The target was an XRE family transcriptional regulator from Ammonifex degensii.

Target sequence: MKLTRLKLLRLRRGLTCAEVARKLGYQRTYLSAIENGSVRAGEALRKTLAHFFACGEHELFDESGYARPE

Starting nanobody: QVQLQESGGGLVQAGGSLRLSCAASGRIFGIIMMGWFRQAPGKEREFVAAVLTSSGRTYNADSVKGRFTISRDNAKNTVSLQMNSLKPEDTAVYYCAAFKYDPSTNDVDRYWGQGTQVTVSS

Structure prediction before any mutation:
């Protein structure tokens, strides 16, 4: 399992993936795949996660929409 | 599955120091991060410091940088938090946390200790 910047931010908030998925209205498995860098995040999700974690989209995602490694 | 035992809390005067320790036991294989969070009365629990098991990299909240140092003994699965130059604002219950990867769910489980009180008097 590879640690991404997104996963680290979630862990530093003390949140489980299920808790974030529930708060944002997404499926847990989908959010898990996004934060592991396995699935491309669309524009809406990228903006939602950047807002939720109070950081820039490019801190979390590369230009292709994949979660950046830590 | 994972049990966390904190120790080292107490009462200390402002400017003083304390060292917190946390030992992880049970099914500890797969822990990817251990750290400390704290919760003051009437406030939300906040991140204090963490250490990654893979790289040993540490992270500190801005409010404690330069004053608190997290360290980990990999052989014992123990993390410690050296807290120097303590301020009344550091008064809180301090919780040890462990984050364990579960490959069967491809998710990270979160474990908490029961907490240890740190009180900093002026």
């Amino acid at each position: 399992m590879k640690l991404t910047r997104l996963k680290l931010l979630r862990l530093r908030r003390g949140l489980t993936c299920a808790e974030v998925a529930r708060k944002l209205g997404y499926q847990r498995t989908y959010l898990s795949a996004i934060e592991n860098g396995s699935v491309r995040a669309g524009e809406a999700l990228r903006k939602t996660l950047a807002h939720f974690f109070a950081c820039g989209e490019h801190e979390l995602f590369d230009e292709s929409g994949y979660a950046r490694p830590e | 599955q994972v049990q966390l035992q904190e120790s080292g809390g107490g009462l200390v005067q402002a400017g003083g120091s304390l060292r917190l320790s946390c030992a992880a036991s049970g099914r500890i294989f797969g822990i990817i991060m251990m750290g400390w969070f704290r919760q003051a009365p009437g406030k939300e629990r906040e991140f204090v410091a963490a250490v990654l098991t893979s790289s040993g990299r540490t992270y500190n909240a801005d409010s404690v940088k330069g004053r608190f140092t997290i360290s980990r003994d990999n052989a014992k699965n123990t993390v410690s938090l050296q807290m120097n130059s303590l301020k009344p604002e550091d008064t809180a219950v301090y919780y040890c946390a462990a984050f364990k990867y579960d490959p069967s769910t491809n998710d990270v489980d979160r474990y908490w200790g029961q907490g240890t009180q740190v009180t900093v008097s002026s």

All structures and binding outcomes here were predicted by computation, not measured.

The first variant, Tyr101→Trp + Thr105→Ile + Arg110→Ile, altered the binder's CDR3 loop. Tyr101 had rested on the target's Met1, Thr105 had no stable partner, and Arg110 had engaged target Gly14, Thr16 and Glu19. The variant was predicted to bind better and became the baseline. Trp101 stayed on Met1, the Ile105 backbone hydrogen-bonded to target Arg28, and Ile110 lay along target Gly14, Leu15 and Thr16. Nonpolar packing may have outweighed the lost salt bridge to Glu19, though no mutation was isolated.

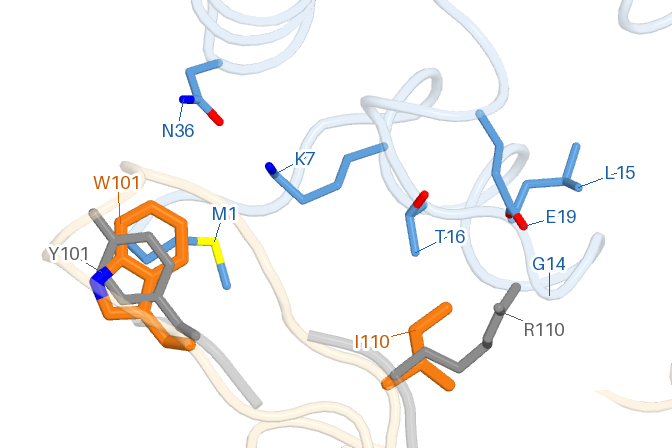
Arg110→Ile and Tyr101→Trp near target Met1, Gly14, Leu15 and Thr16, with old side chains gray, new ones orange and target residues blue. Only one of the repeated predictions is pictured each time, with dashes for its possible hydrogen bonds; the text follows the consensus of the predictions, so the two can differ.

Next came Ile32→Phe + Asn106→Tyr + Asp107→Tyr. On the target, Ile32 had touched Met1, Asn106 had made backbone hydrogen bonds with Ser32 and Asn36, and Asp107 had paired with Lys7 and Arg10. The combination was expected to reduce affinity and was dropped. The nanobody docked differently, with Tyr106 on target Ala54 and Tyr107 on target Arg5 and Leu9. Perhaps the original site could not accommodate the added rings.

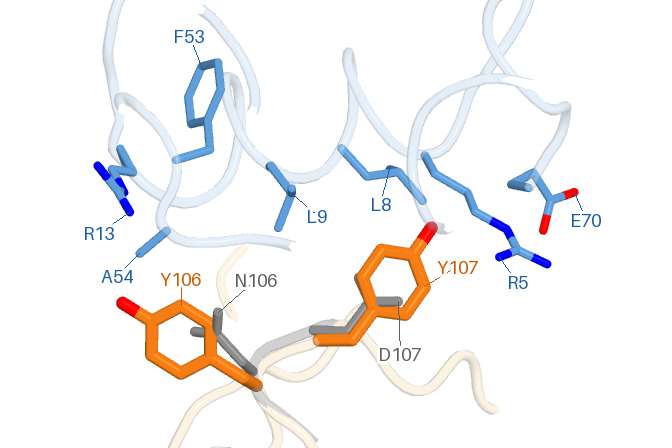
Asp107→Tyr and Asn106→Tyr near target Arg5, Leu9 and Ala54, with the old binder overlaid on the new pose.

Asn106→Asp + Asp107→Glu + Val108→Ile changed the same two polar residues and a valine that sat against target Leu11. These mutations were predicted to boost binding and were kept. Asp106 hydrogen-bonded to target Ser32 and Asn36, Glu107 reached the backbone of target Ala18, and Ile108 remained on Leu11. Glutamate's extra length plausibly let it accept a bond at the start of a helix while avoiding target Glu35, whose like charge had been near Asp107.

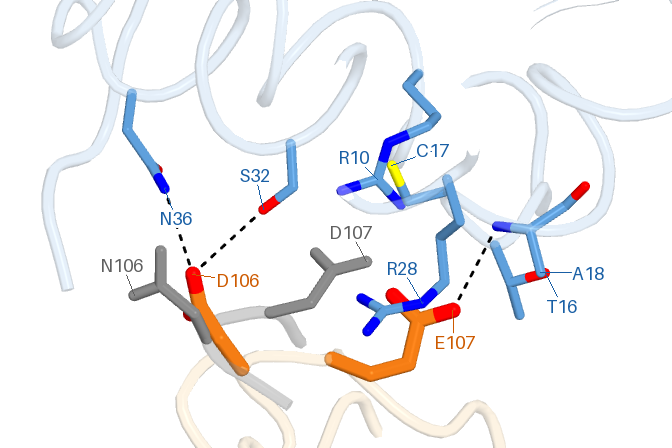
Asp107→Glu and Asn106→Asp with target Cys17, Ala18, Ser32 and Asn36.

Trp101→Tyr + Glu107→Asp + Ile110→Arg restored starting residues where the baseline touched target Met1 and the stretch from Gly14 to Ala18. This variant was predicted to bind far worse. Asp107 and Arg110 formed salt bridges with target Arg10 and Glu19, but Asp107 again approached target Glu35, and the Ala18 and Leu15 contacts disappeared. The ion pairs apparently could not compensate.

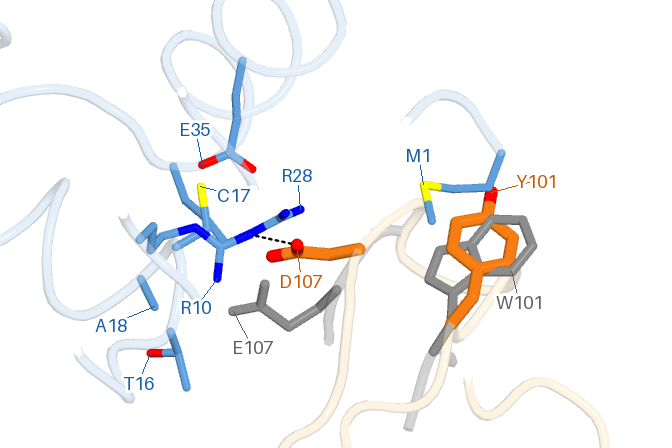
Glu107→Asp and Trp101→Tyr with target Met1, Arg10, Ala18 and Glu35.

Ile110→Gln alone replaced the side chain covering target Gly14, Leu15 and Thr16. It was predicted to diminish binding. Glutamine exchanged that packing for a hydrogen bond to the Leu15 backbone, while binder residues 105 and 106 lost bonds to target Arg28 and Ser32. This suggested that a nonpolar residue at 110 helped seat the wider loop.

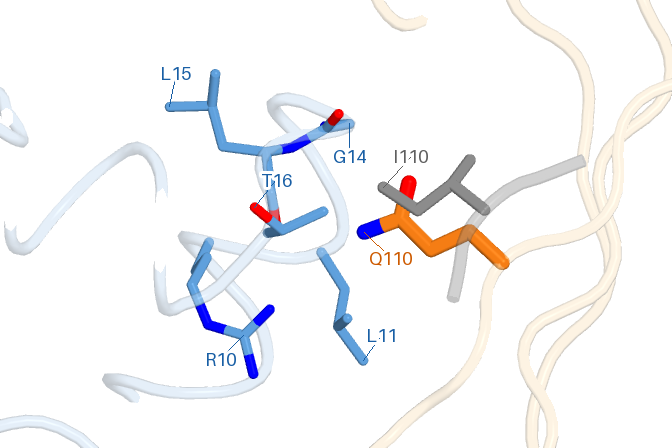
Ile110→Gln beside target Gly14, Leu15 and Thr16.

In CDR2, Leu52→Phe + Arg57→Ser + Tyr59→His changed a leucine on target Leu3, an arginine paired with target Glu70, and a tyrosine touching both Glu70 and target Leu8. The set was predicted to be harmful. Phe52 reached Leu8 as well as Leu3, but Ser57 had no lasting contact and His59 only grazed the surface. Loosening the hold on Glu70 probably cost more than the larger ring gained.

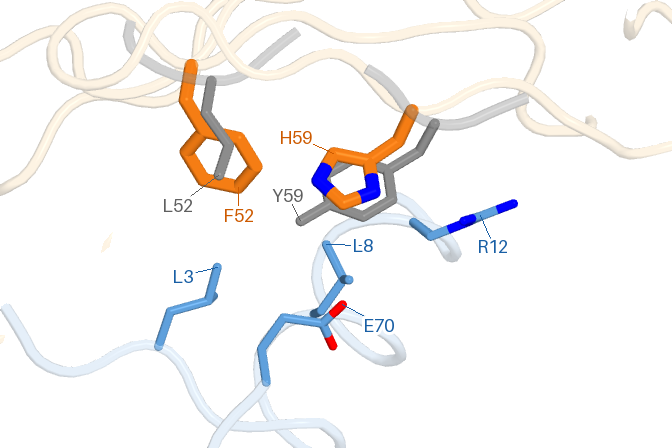
Tyr59→His and Leu52→Phe with target Leu3, Leu8, Arg12 and Glu70.

Ile32→Pro + Ile105→Ser + Asp106→Glu involved the packing on target Met1 and the hydrogen bonds to target Arg28, Ser32 and Asn36. It was expected to reduce affinity sharply. Pro32 still met Met1, but Ser105 hardly reached Arg28, and Glu106 made only a backbone bond with Ser32. Glutamate may have been too long for the site that aspartate fitted.

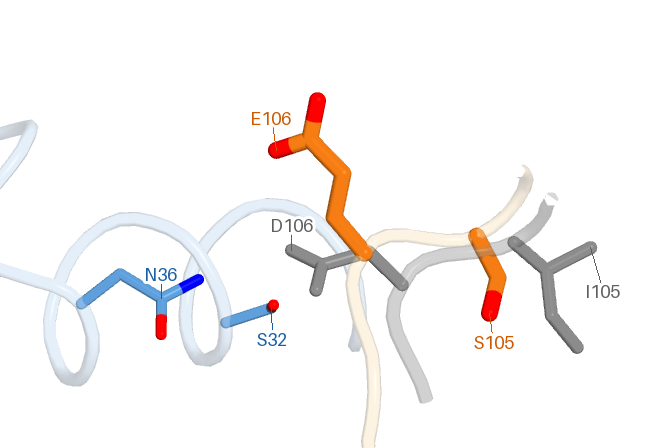
Asp106→Glu and Ile105→Ser near target Ser32 and Asn36.

Gly30→Arg added a side chain at a CDR1 position with no persistent target contact. The mutation was predicted to be helpful and joined the baseline. Arg30 found no stable partner either, so the contacts did not explain the gain.

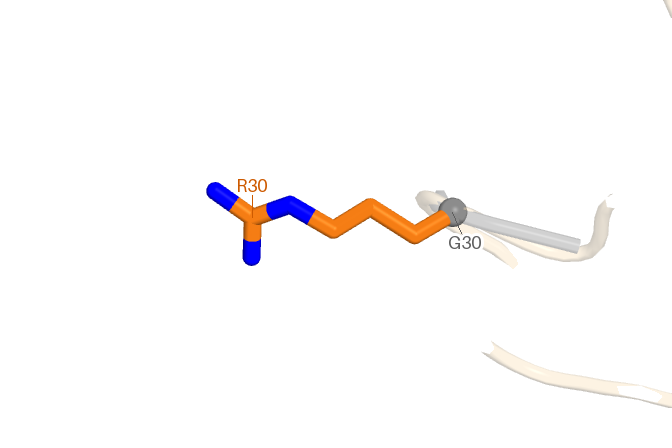
Gly30→Arg, with no target residue near enough to draw.

Leu52→Val + Trp101→Tyr + Asp106→Gly shrank side chains that contacted target Leu3, Met1, and Ser32 and Asn36, respectively. The result was predicted to bind much worse. Tyr101 held on to Met1, but Val52 and Gly106 only brushed their partners, and binder Glu107 lost its bonds to the target backbone. Glycine removed the hydrogen-bonding side chain and may also have loosened the loop.

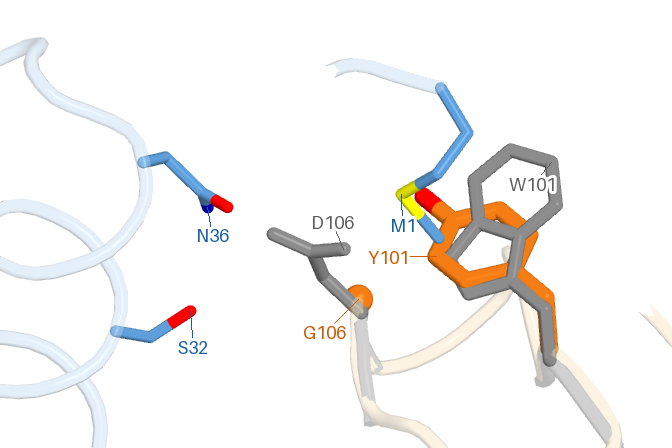
Asp106→Gly and Trp101→Tyr with target Met1, Ser32 and Asn36.

Trp101→Tyr + Glu107→Asp + Ile110→Arg was then applied to the baseline carrying Arg30, at residues facing target Met1 and Gly14 through Ala18. Again it was predicted to be very harmful. Asp107 paired with target Arg10 and Arg28, and Arg110 with target Glu19. As before, lost backbone bonding and packing, plus repulsion from target Glu35, seemed to matter more.

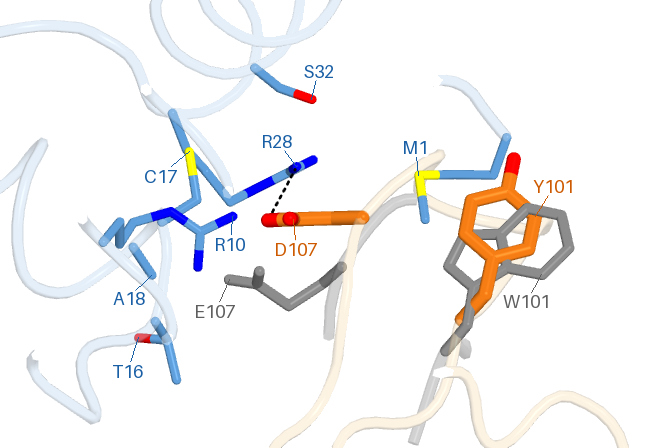
Glu107→Asp and Trp101→Tyr with target Met1, Arg10, Cys17 and Arg28.

Before Phe99→Tyr + Ile105→Leu + Asp106→Gly, Phe99 lay on target Leu11 and the other two residues bonded to target Arg28, Ser32 and Asn36. The mutations were predicted to diminish binding greatly. Tyr99 added a hydrogen bond to the Leu11 backbone, but Leu105 and Gly106 kept only marginal contact. Their lost bonds probably outweighed that addition.

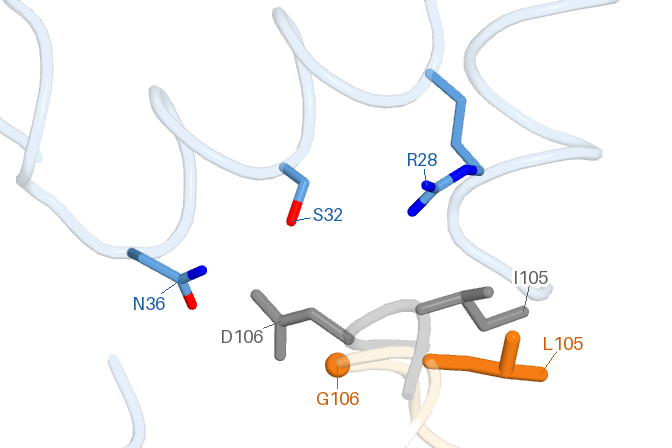
Asp106→Gly and Ile105→Leu near target Arg28, Ser32 and Asn36.

Ile105→Thr + Ile108→Val + Ile110→Arg reverted three isoleucines. Ile105 had bonded to target Arg28, Ile108 by now touched target Met1, Lys7 and Leu11, and Ile110 covered target Gly14 through Thr16. This was expected to reduce affinity substantially. Thr105 disengaged, Val108 retained only Leu11, and Arg110 substituted polar contacts with target Gly14 and Glu19. Less buried nonpolar surface was a likely cause.

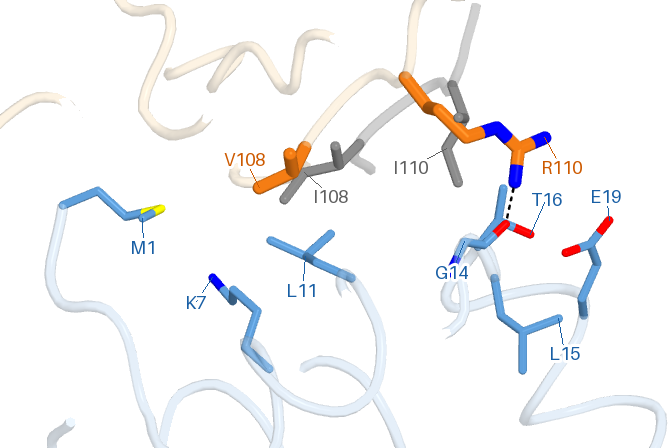
Ile110→Arg and Ile108→Val with target Met1, Lys7, Leu11, Gly14 and Glu19.

Arg57→Lys + Tyr59→Val + Ile105→Val altered the partners of target Glu70, Leu8 and Arg28. The variant was predicted to bind far worse. Val105 preserved its backbone bond, but Lys57 did not sustain the salt bridge and Val59 shifted to target Arg12. Positive charge alone seemed insufficient at 57, where arginine offered more reach.

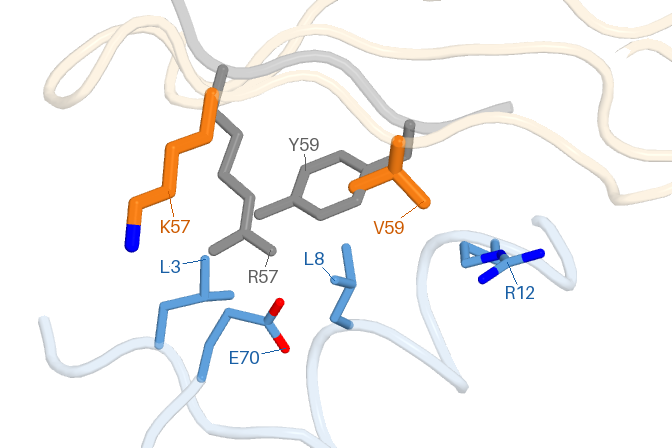
Tyr59→Val and Arg57→Lys with target Leu8, Arg12 and Glu70.

With Leu52→Val + Tyr59→Arg + Ile105→Leu, the outgoing residues had contacted target Leu3, Leu8, Glu70 and Arg28. Together the mutations were predicted to be strongly harmful. Arg59 paired with Glu70 but sat near the positive charge of target Arg12, while Val52 scarcely reached Leu3 and Leu105 let go of Arg28. Repulsion and thinner packing may both have contributed.

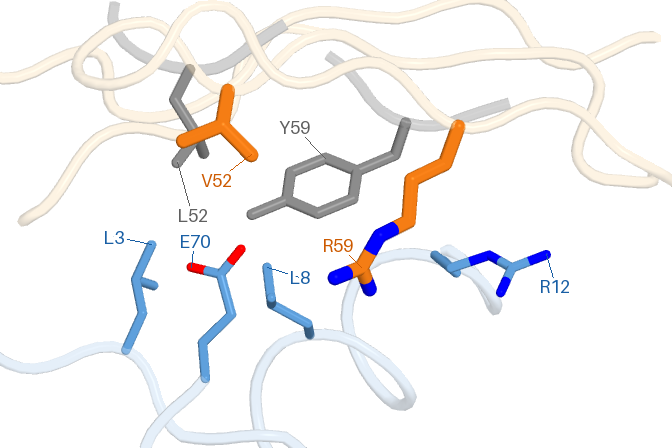
Tyr59→Arg and Leu52→Val with target Leu3, Leu8, Arg12 and Glu70.

Arg57→His + Asp106→His + Ile110→Asn spanned three target patches: Glu70, the Ser32 and Asn36 pair, and Gly14 through Thr16. It was predicted to diminish binding severely. None of the new residues made more than glancing contact, so the loss was probably shared among them.

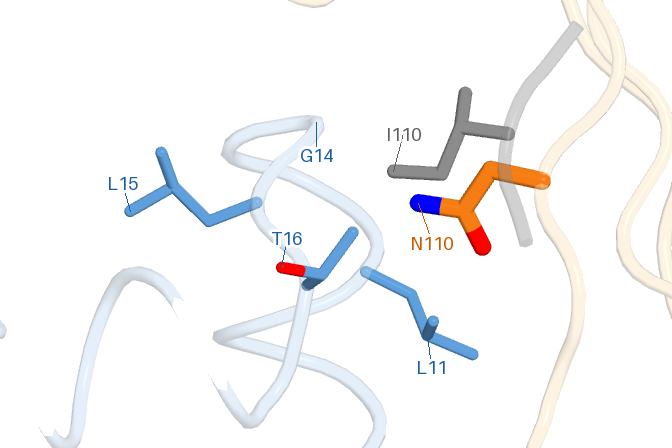
Ile110→Asn beside target Leu11, Gly14, Leu15 and Thr16.

Asp102→Asn + Ile105→Thr + Ile110→Arg changed an aspartate without a regular target partner and the isoleucines at target Arg28 and Gly14 through Thr16. The trio was expected to reduce affinity greatly. Neither Asn102 nor Thr105 engaged the target, and Arg110 regained target Glu19 while giving up Leu15. Removing the isoleucines was the likelier cause, although Asn102 was never tested alone.

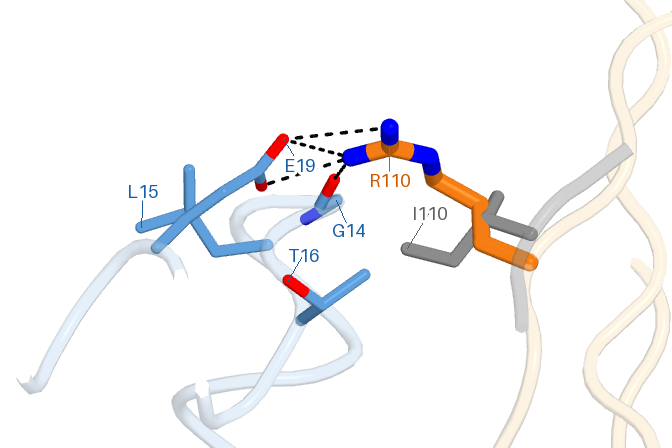
Ile110→Arg beside target Gly14, Leu15, Thr16 and Glu19.

Met33→Leu exchanged a CDR1 residue lying against target Leu11. It was predicted to be harmless but offered no clear gain, so the baseline stood. Leu33 kept the Leu11 contact, suggesting that either medium-sized nonpolar side chain could serve.

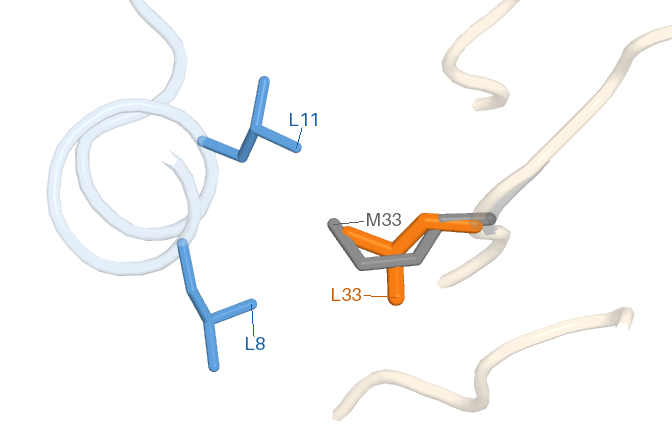
Met33→Leu near target Leu8 and Leu11.

The best design carried Gly30→Arg + Tyr101→Trp + Thr105→Ile + Asn106→Asp + Asp107→Glu + Val108→Ile + Arg110→Ile. It was predicted to bind far better than the starting nanobody, with a confidently modeled interface.

Final sequence: QVQLQESGGGLVQAGGSLRLSCAASGRIFRIIMMGWFRQAPGKEREFVAAVLTSSGRTYNADSVKGRFTISRDNAKNTVSLQMNSLKPEDTAVYYCAAFKWDPSIDEIDIYWGQGTQVTVSS

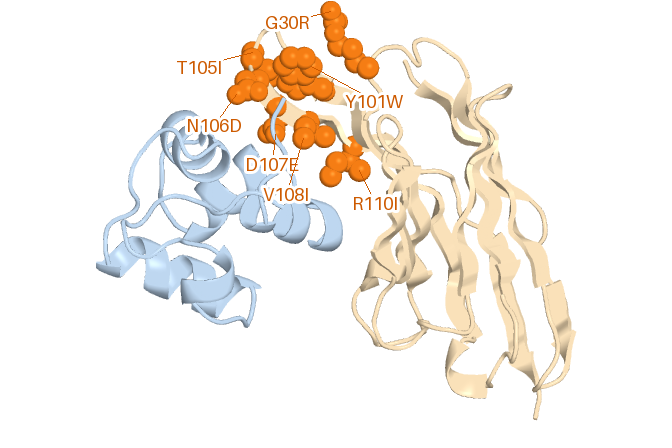
The final complex, with the target pale blue, the binder pale orange and side chains that differ from the start as orange spheres.

Overall, the predictions favored a binder that covered the target's exposed nonpolar surface. Ile110 lay along target Gly14 through Thr16, Trp101 and Ile108 met target Met1, and Phe99, Ile108 and methionine or leucine at 33 surrounded target Leu11. They also favored closely fitted polar contacts: a short acid at 106 for target Ser32 and Asn36, and a longer one at 107 for the backbone of target Cys17 and Ala18. At 105, only the nonpolar, beta-branched isoleucine and valine supported the backbone bond to target Arg28. In CDR2, the preferred set was Leu52, Arg57 and Tyr59, holding target Leu3, Leu8 and Glu70. Binder Arg30 was favored for reasons that remained unclear.

The predictions disfavored polar or charged residues at 110, as well as variants with glycine or larger side chains at 106, aspartate or tyrosine at 107, or replacements for Arg57 and Tyr59. Most of these preferences came from grouped mutations, so individual contributions were uncertain. New salt bridges repeatedly failed to rescue predicted affinity when close packing and hydrogen bonds were lost.